The target was a bacterial thioesterase.

Target sequence: MDKIINLNTFRHSIKVKVRFHEVDMMSVVNNAIYFTYFEDARVKYLQDLKAKYKLDEVMSNDSFFIMAHNEIDYLIPAQFDDDLIVHTKIEWIKNTSFGFKHIILNEKTGATIAIGGGVFVHIKLSTKEKQDLPESLIMAIQNFESEAQKI

Starting binder sequence: SSRRERRDYLRRFRDSLELFRRLRGPDEEARRFLRRIVEFARELVRERFRDEPDDEDVREFRRYLDRALAQ

This is the structural model for those sequences.
Amino acid sequence: MDKIINLNTFRHSIKVKVRFHEVDMMSVVNNAIYFTYFEDARVKYLQDLKAKYKLDEVMSNDSFFIMAHNEIDYLIPAQFDDDLIVHTKIEWIKNTSFGFKHIILNEKTGATIAIGGGVFVHIKLSTKEKQDLPESLIMAIQNFESEAQKI
Amino acid sequence: SSRRERRDYLRRFRDSLELFRRLRGPDEEARRFLRRIVEFARELVRERFRDEPDDEDVREFRRYLDRALAQ
Repeated sequence: MDKIINLNTFRHSIKVKVRFHEVDMMSVVNNAIYFTYFEDARVKYLQDLKAKYKLDEVMSNDSFFIMAHNEIDYLIPAQFDDDLIVHTKIEWIKNTSFGFKHIILNEKTGATIAIGGGVFVHIKLSTKEKQDLPESLIMAIQNFESEAQKI
Repeated sequence: SSRRERRDYLRRFRDSLELFRRLRGPDEEARRFLRRIVEFARELVRERFRDEPDDEDVREFRRYLDRALAQ
């Protein structure tokens, strides 16, 4: 059950083409490169969220987000010139943290290439302590994830 | 291992800083805030790795922070 991928809950994606410098001599993507695909997906996800909900005040003044956890399962190697789809959602929200979930698919074959995720913690830079997530961010995430389900 | 744990910790911080830079983009206010983040990072690394200040990964991370400020 936990190994079954339910794409119905993912409403955000980016497309990535595997480039020549990202593969080894066997034309297979280096494992470390997959974290770059996740990073690109997270950046786009948060950019789209900021634009849609006008979150100009997030990540300003004394607000910083630190990745407390990052993980990946490698299922099927991606190869040079593959077209990949990187799906992203925020799977959960807590008082001071939230979690991303990622799934990478081969666009042509539909195969699941990799599954990953990461946890970000909201830090107050002046005190080095955790702080509550901004209410505007929580509302934006909840609305985006719920609203995306209608499409 | 403790070596893998150290590398993972430093990589996650680098990823956190890069997320900030890519979301905020290059403006004067973002650069001021970046300086505060780098100062925070230096303090965390100094405390977290006080017993291994000459470690290769720690030294490379400090160089990364210097490069981030030079932009």

Every structure and binding outcome described here was predicted by computation rather than measured.

## Variant 1: D15E

The substitution D15E, in the binder's first helix, ranked better than the starting design and became the running best. D15 had lain near the like-charged target residue E39, whereas E15 formed a salt bridge with target R42 and rested against M67. The extra methylene probably let the carboxylate reach a complementary charge.

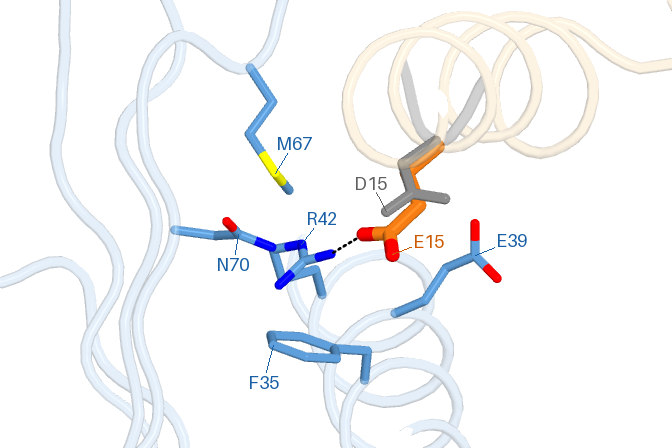
D15E, with the old side chain in gray, the new one in orange, and target residues including E39, R42 and M67 in blue. In every panel, a dashed line is a polar contact in that particular model; the discussion ignores those that don't recur across predictions.

## Variant 2: S16Y

Predicted affinity decreased sharply with S16Y, which was discarded. In the first helix, S16 had fitted against target F64 and I66 and hydrogen-bonded to the backbone of M67. The variant could not be placed reliably on the target, suggesting that this site lacked room for an aromatic ring.

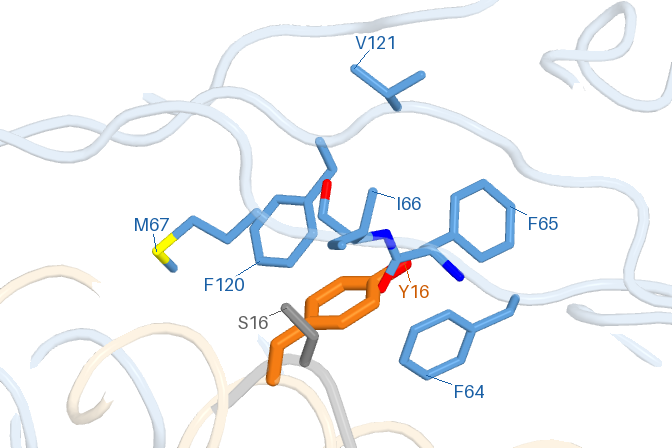
S16Y superimposed on the earlier pose, near target F64, I66 and M67.

## Variant 3: R36E

R36E, in the second helix, left the ranking essentially unchanged and was not retained. Reversing the charge removed a salt bridge with target D62, and the glutamate only grazed L125. New hydrogen bonds elsewhere, from the backbone of binder R22 to target Q47 and from binder R24 to the backbone of target S60, may have compensated.

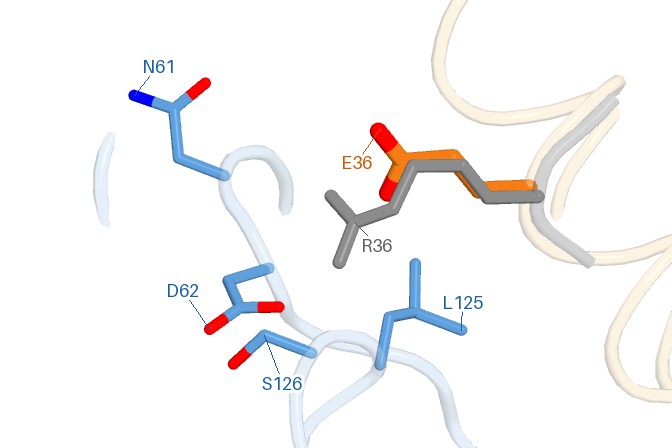
R36E beside target N61, D62, L125 and S126.

## Variant 4: E15K+R22K

The first-helix pair E15K+R22K ranked far worse than the running best and was dropped. Binder E15 and R22 had formed salt bridges with target R42 and D40, respectively, but the variant yielded no dependable binding geometry. A lysine facing R42 could have introduced repulsion, although this comparison alone could not separate the substitutions.

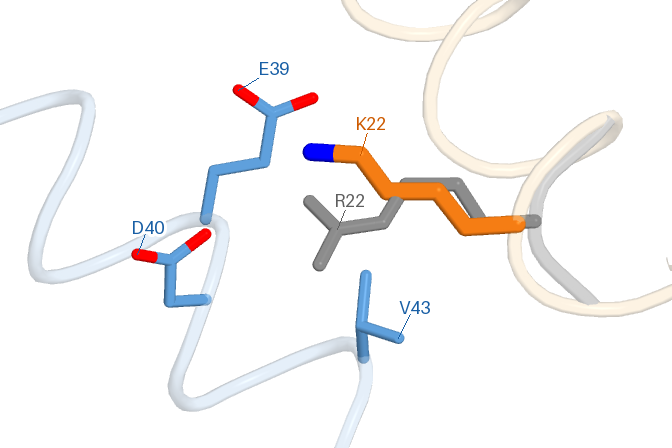
The R22K substitution of the pair, with target E39, D40 and V43.

## Variant 5: R22K

On its own, R22K made little difference to predicted affinity, and the arginine was kept. The lysine lost the salt bridge with target D40 but stayed against V43, while its backbone hydrogen-bonded to target Q47. This tolerance implicated E15K, alone or in combination, in the preceding decline, consistent with a preference for negative charge opposite target R42.

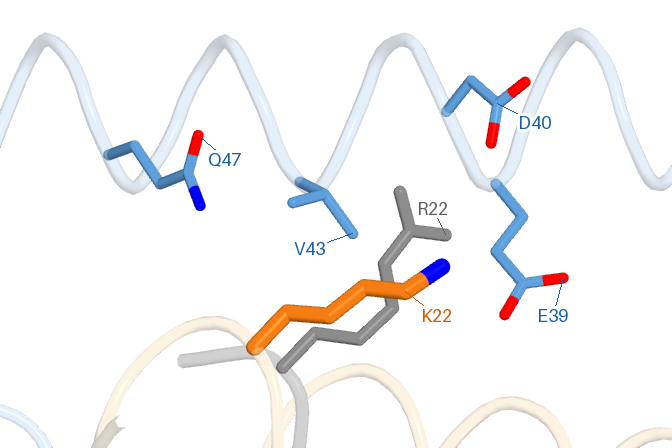
R22K alongside target E39, D40, V43 and Q47.

## Variant 6: I37F

I37F was expected to hurt binding severely and was rejected. From the second helix, I37 had made hydrophobic contact with target F64 and L125; with phenylalanine, the binder's placement became uncertain. Since both side chains are nonpolar, the size and shape of the ring were the likelier difficulty.

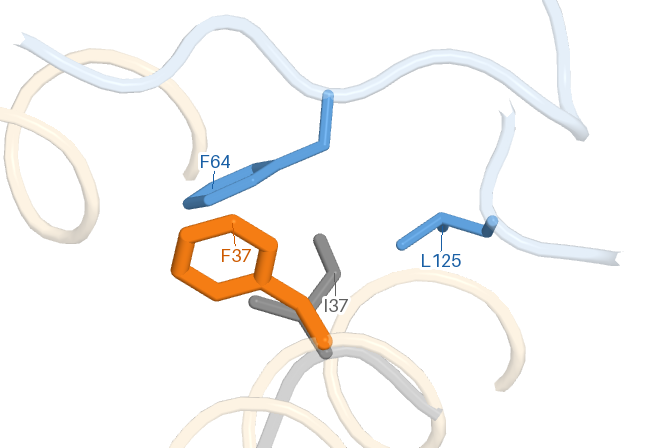
I37F overlaid on the earlier pose, with target F64 and L125.

## Variant 7: F33M

Predicted affinity increased with F33M, which joined D15E in the running best. Whereas F33 in the second helix had leaned on target N61, methionine lay along the target loop at M59, S60 and N61. A flexible chain may have followed this loop more closely than a rigid ring. Binder R11 also gained contact with target F35, and the backbone of binder R22 hydrogen-bonded to target Q47.

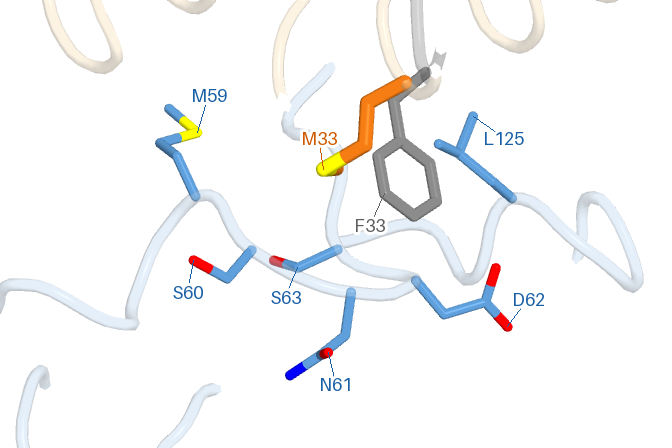
F33M with target residues M59 to S63 and L125.

## Variant 8: E18R

The first-helix substitution E18R ranked level with the running best and was not adopted. E18 had scarcely reached target E39, while arginine lay against it and formed a salt bridge. However, binder R14 lost its own bridge to E39, so one ion pair may simply have replaced another. Elsewhere, binder E43 gained contact with target K128, and binder R36 lost contact with target L125.

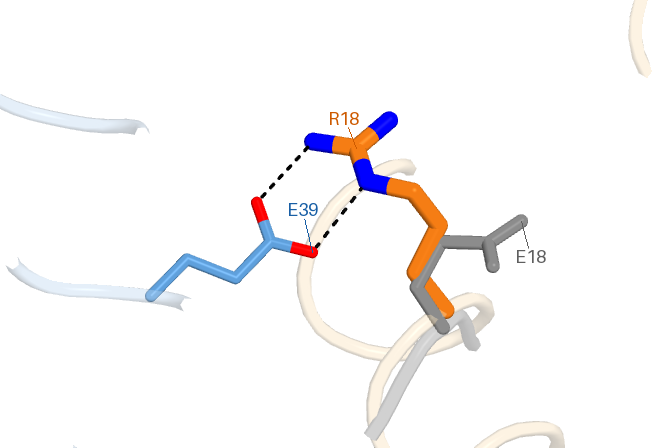
E18R opposite target E39.

## Variant 9: L23M

L23M was expected neither to help nor to hurt, and leucine remained. Both side chains reached from the first helix to target L46, Q47 and M59, although the variant lacked a hydrogen bond from its backbone to target K50. This largely nonpolar patch appeared to accept either of these similarly sized hydrophobic residues.

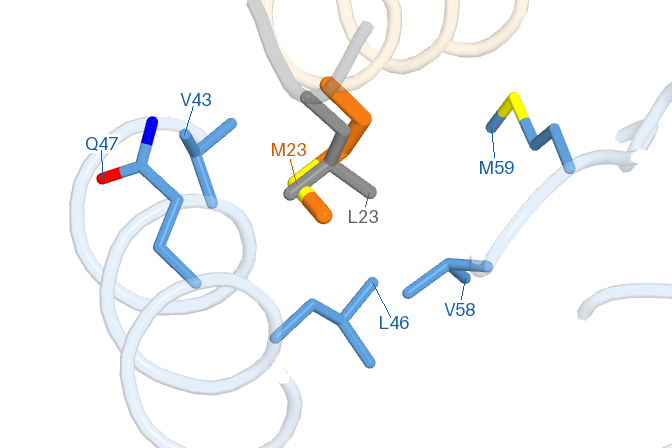
L23M among target V43, L46, Q47, V58 and M59.

## Variant 10: R36N

With R36N, predicted affinity stayed about the same, and the running best stood. R36 had paired with target D62, hydrogen-bonded to the backbone of N61 and touched L125. The shorter, neutral asparagine merely brushed target K128. The arginine's interactions thus seemed to bring little net benefit, as can happen when water competes for polar groups.

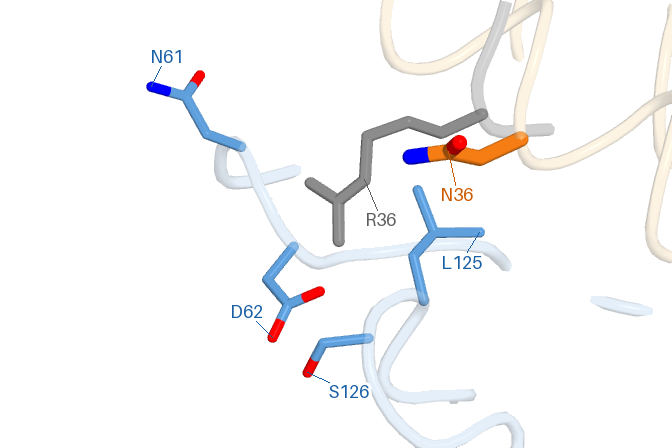
R36N near target N61, D62, L125 and S126.

## Variant 11: F13L+R36E

Together, F13L+R36E ranked better, and both were carried forward. In the first helix, L13 kept the phenylalanine's contact with target I66 but not with F64. Binder E36 still touched target L125 but gave up the arginine's bonds to N61 and D62, while binder R32 took up a hydrogen bond to the N61 backbone.

The earlier neutrality of R36E hinted at a contribution from F13L. That comparison preceded F33M, however, and F13L was never examined alone, so the gain could be assigned only to the pair. The contacts offered no clear explanation for it.

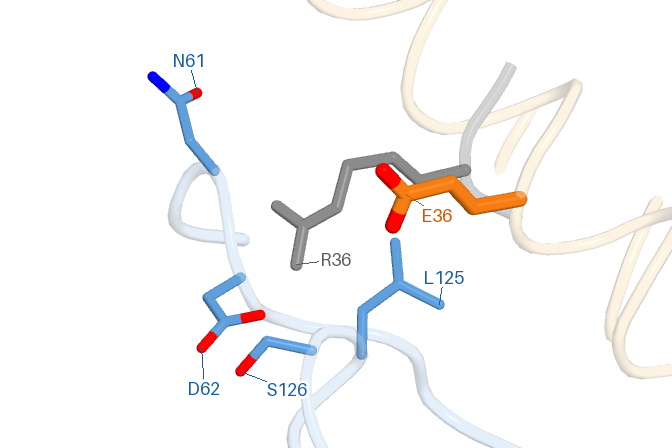
The R36E substitution of the pair, with target N61, D62, L125 and S126.

## Variant 12: E29A

E29A had no appreciable effect on the ranking and was set aside. Shortening this second-helix side chain left only a marginal contact with target N61. Binder R32 also lost its hydrogen bond to that residue's backbone, and binder E15 no longer touched target E39. These interactions appeared dispensable in this setting.

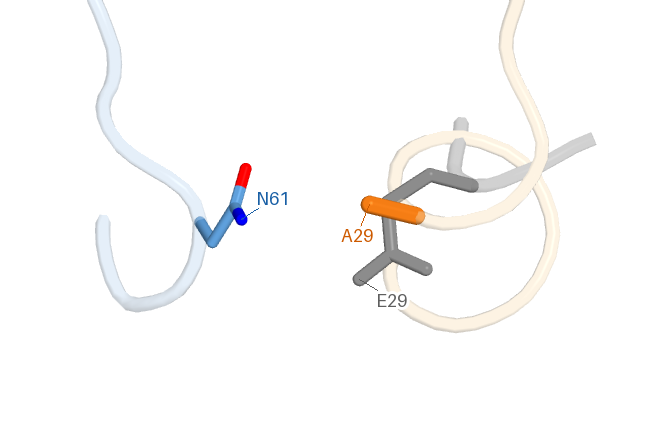
E29A next to target N61.

## Variant 13: E29A+E36A

Combining E29A+E36A decreased predicted affinity greatly, and neither was kept. The glutamates had rested on target N61 and L125, respectively, but neither alanine maintained contact with the target. Beyond the losses seen with E29A alone, binder L23 parted from target M59. Because E29A had been tolerated, the result pointed to E36A or to the joint removal of both side chains.

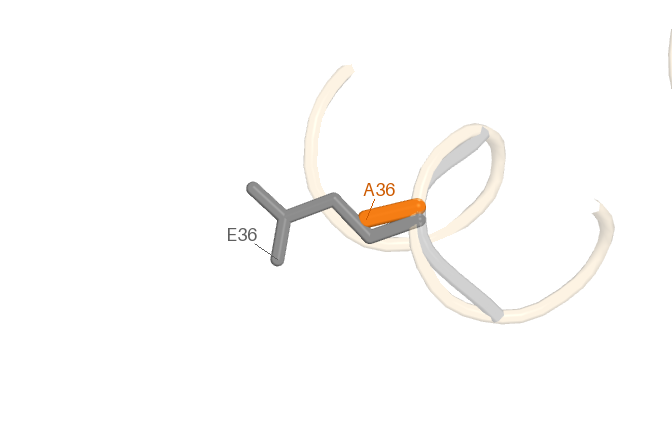
E36A with the old binder superimposed on the new pose, where no target residue was near enough to draw.

## Variant 14: M33Q+P53L

M33Q+P53L ranked about equally with the running best and was not carried forward. Glutamine preserved the methionine's contact with target L125 and exchanged contact with N61 for a hydrogen bond to the backbone of S60. Binder R24 likewise shifted from target N61 to S60, while binder L23 and E29 lost their contacts with the same target loop. Position 53, in a binder loop, had no persistent target partner before or after. Gains and losses may have balanced, but the individual effects remained unresolved.

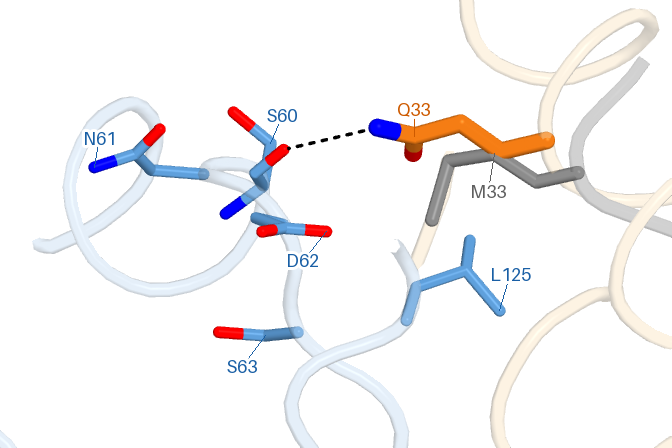
M33Q beside target residues S60 to S63 and L125.

## Variant 15: F40Y

Predicted affinity was virtually unaltered by F40Y, so phenylalanine stayed. Either ring at this second-helix position lay against target F64 and K128, suggesting that the hydroxyl added little. Elsewhere, binder L19 reached target M59 and binder R22 formed a salt bridge with target E39, while binder E15 and F20 lost contact with target E39 and F64, respectively.

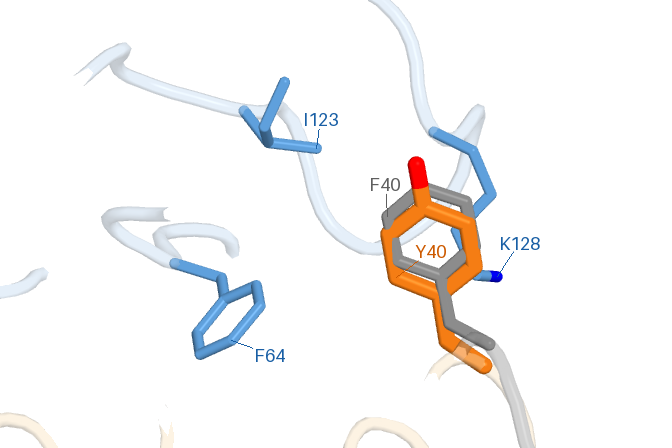
F40Y with target F64, I123 and K128.

## Variant 16: E36A

E36A alone ranked far worse and was rejected. E36 had touched target L125, whereas the alanine variant had no well-defined position on the target. This substitution could therefore account for the decline with E29A+E36A. Since arginine, glutamate and asparagine had been tolerated in earlier backgrounds, a larger or more polar side chain seemed to matter more than any particular charge. Contacts did not fully explain the penalty, because asparagine had hardly engaged the target.

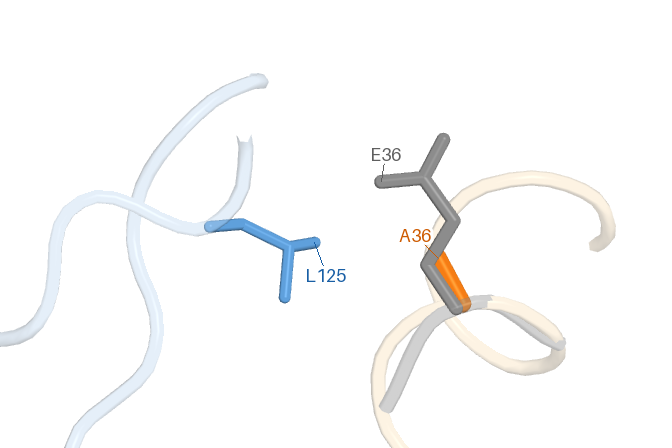
E36A placed on the earlier pose, beside target L125.

## The resulting design and the target's preferences

The best design overall was variant 11, which carried F13L+D15E+F33M+R36E. It ranked far better than the starting design, and its interface was predicted with confidence.

Final binder sequence: SSRRERRDYLRRLRESLELFRRLRGPDEEARRMLREIVEFARELVRERFRDEPDDEDVREFRRYLDRALAQ

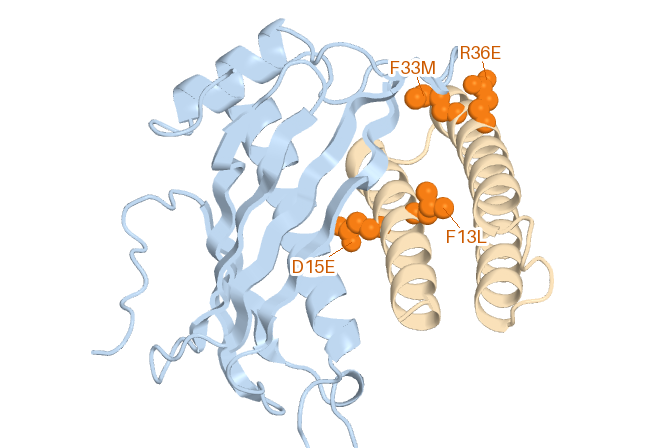
The final complex, with the target in pale blue, the binder in pale orange and the substituted side chains as orange spheres.

The predictions favored a closely fitting hydrophobic face spanning two binder helices. From the first, L19 and L23 covered the target patch formed by V43, L46, M59 and F120, while L13 and F20 met target I66 and F64, respectively. From the second, I37 and F40 converged on target F64. Methionine was tolerated at binder position 23 and tyrosine at 40. At position 33, beside the target loop around N61, flexible methionine was preferred to phenylalanine, and glutamine was accepted within a double substitution.

Among the binder's polar positions, the predictions favored glutamate at 15, within reach of target R42, a small residue such as serine at 16, against the backbone of target M67, and a polar side chain larger than alanine at 36. Individual salt bridges from positions 18, 22 and 36 made little difference to predicted affinity. The changes to avoid were bulky aromatic rings at 16 or 37, truncation to alanine at 36 and, probably, positive charge at 15.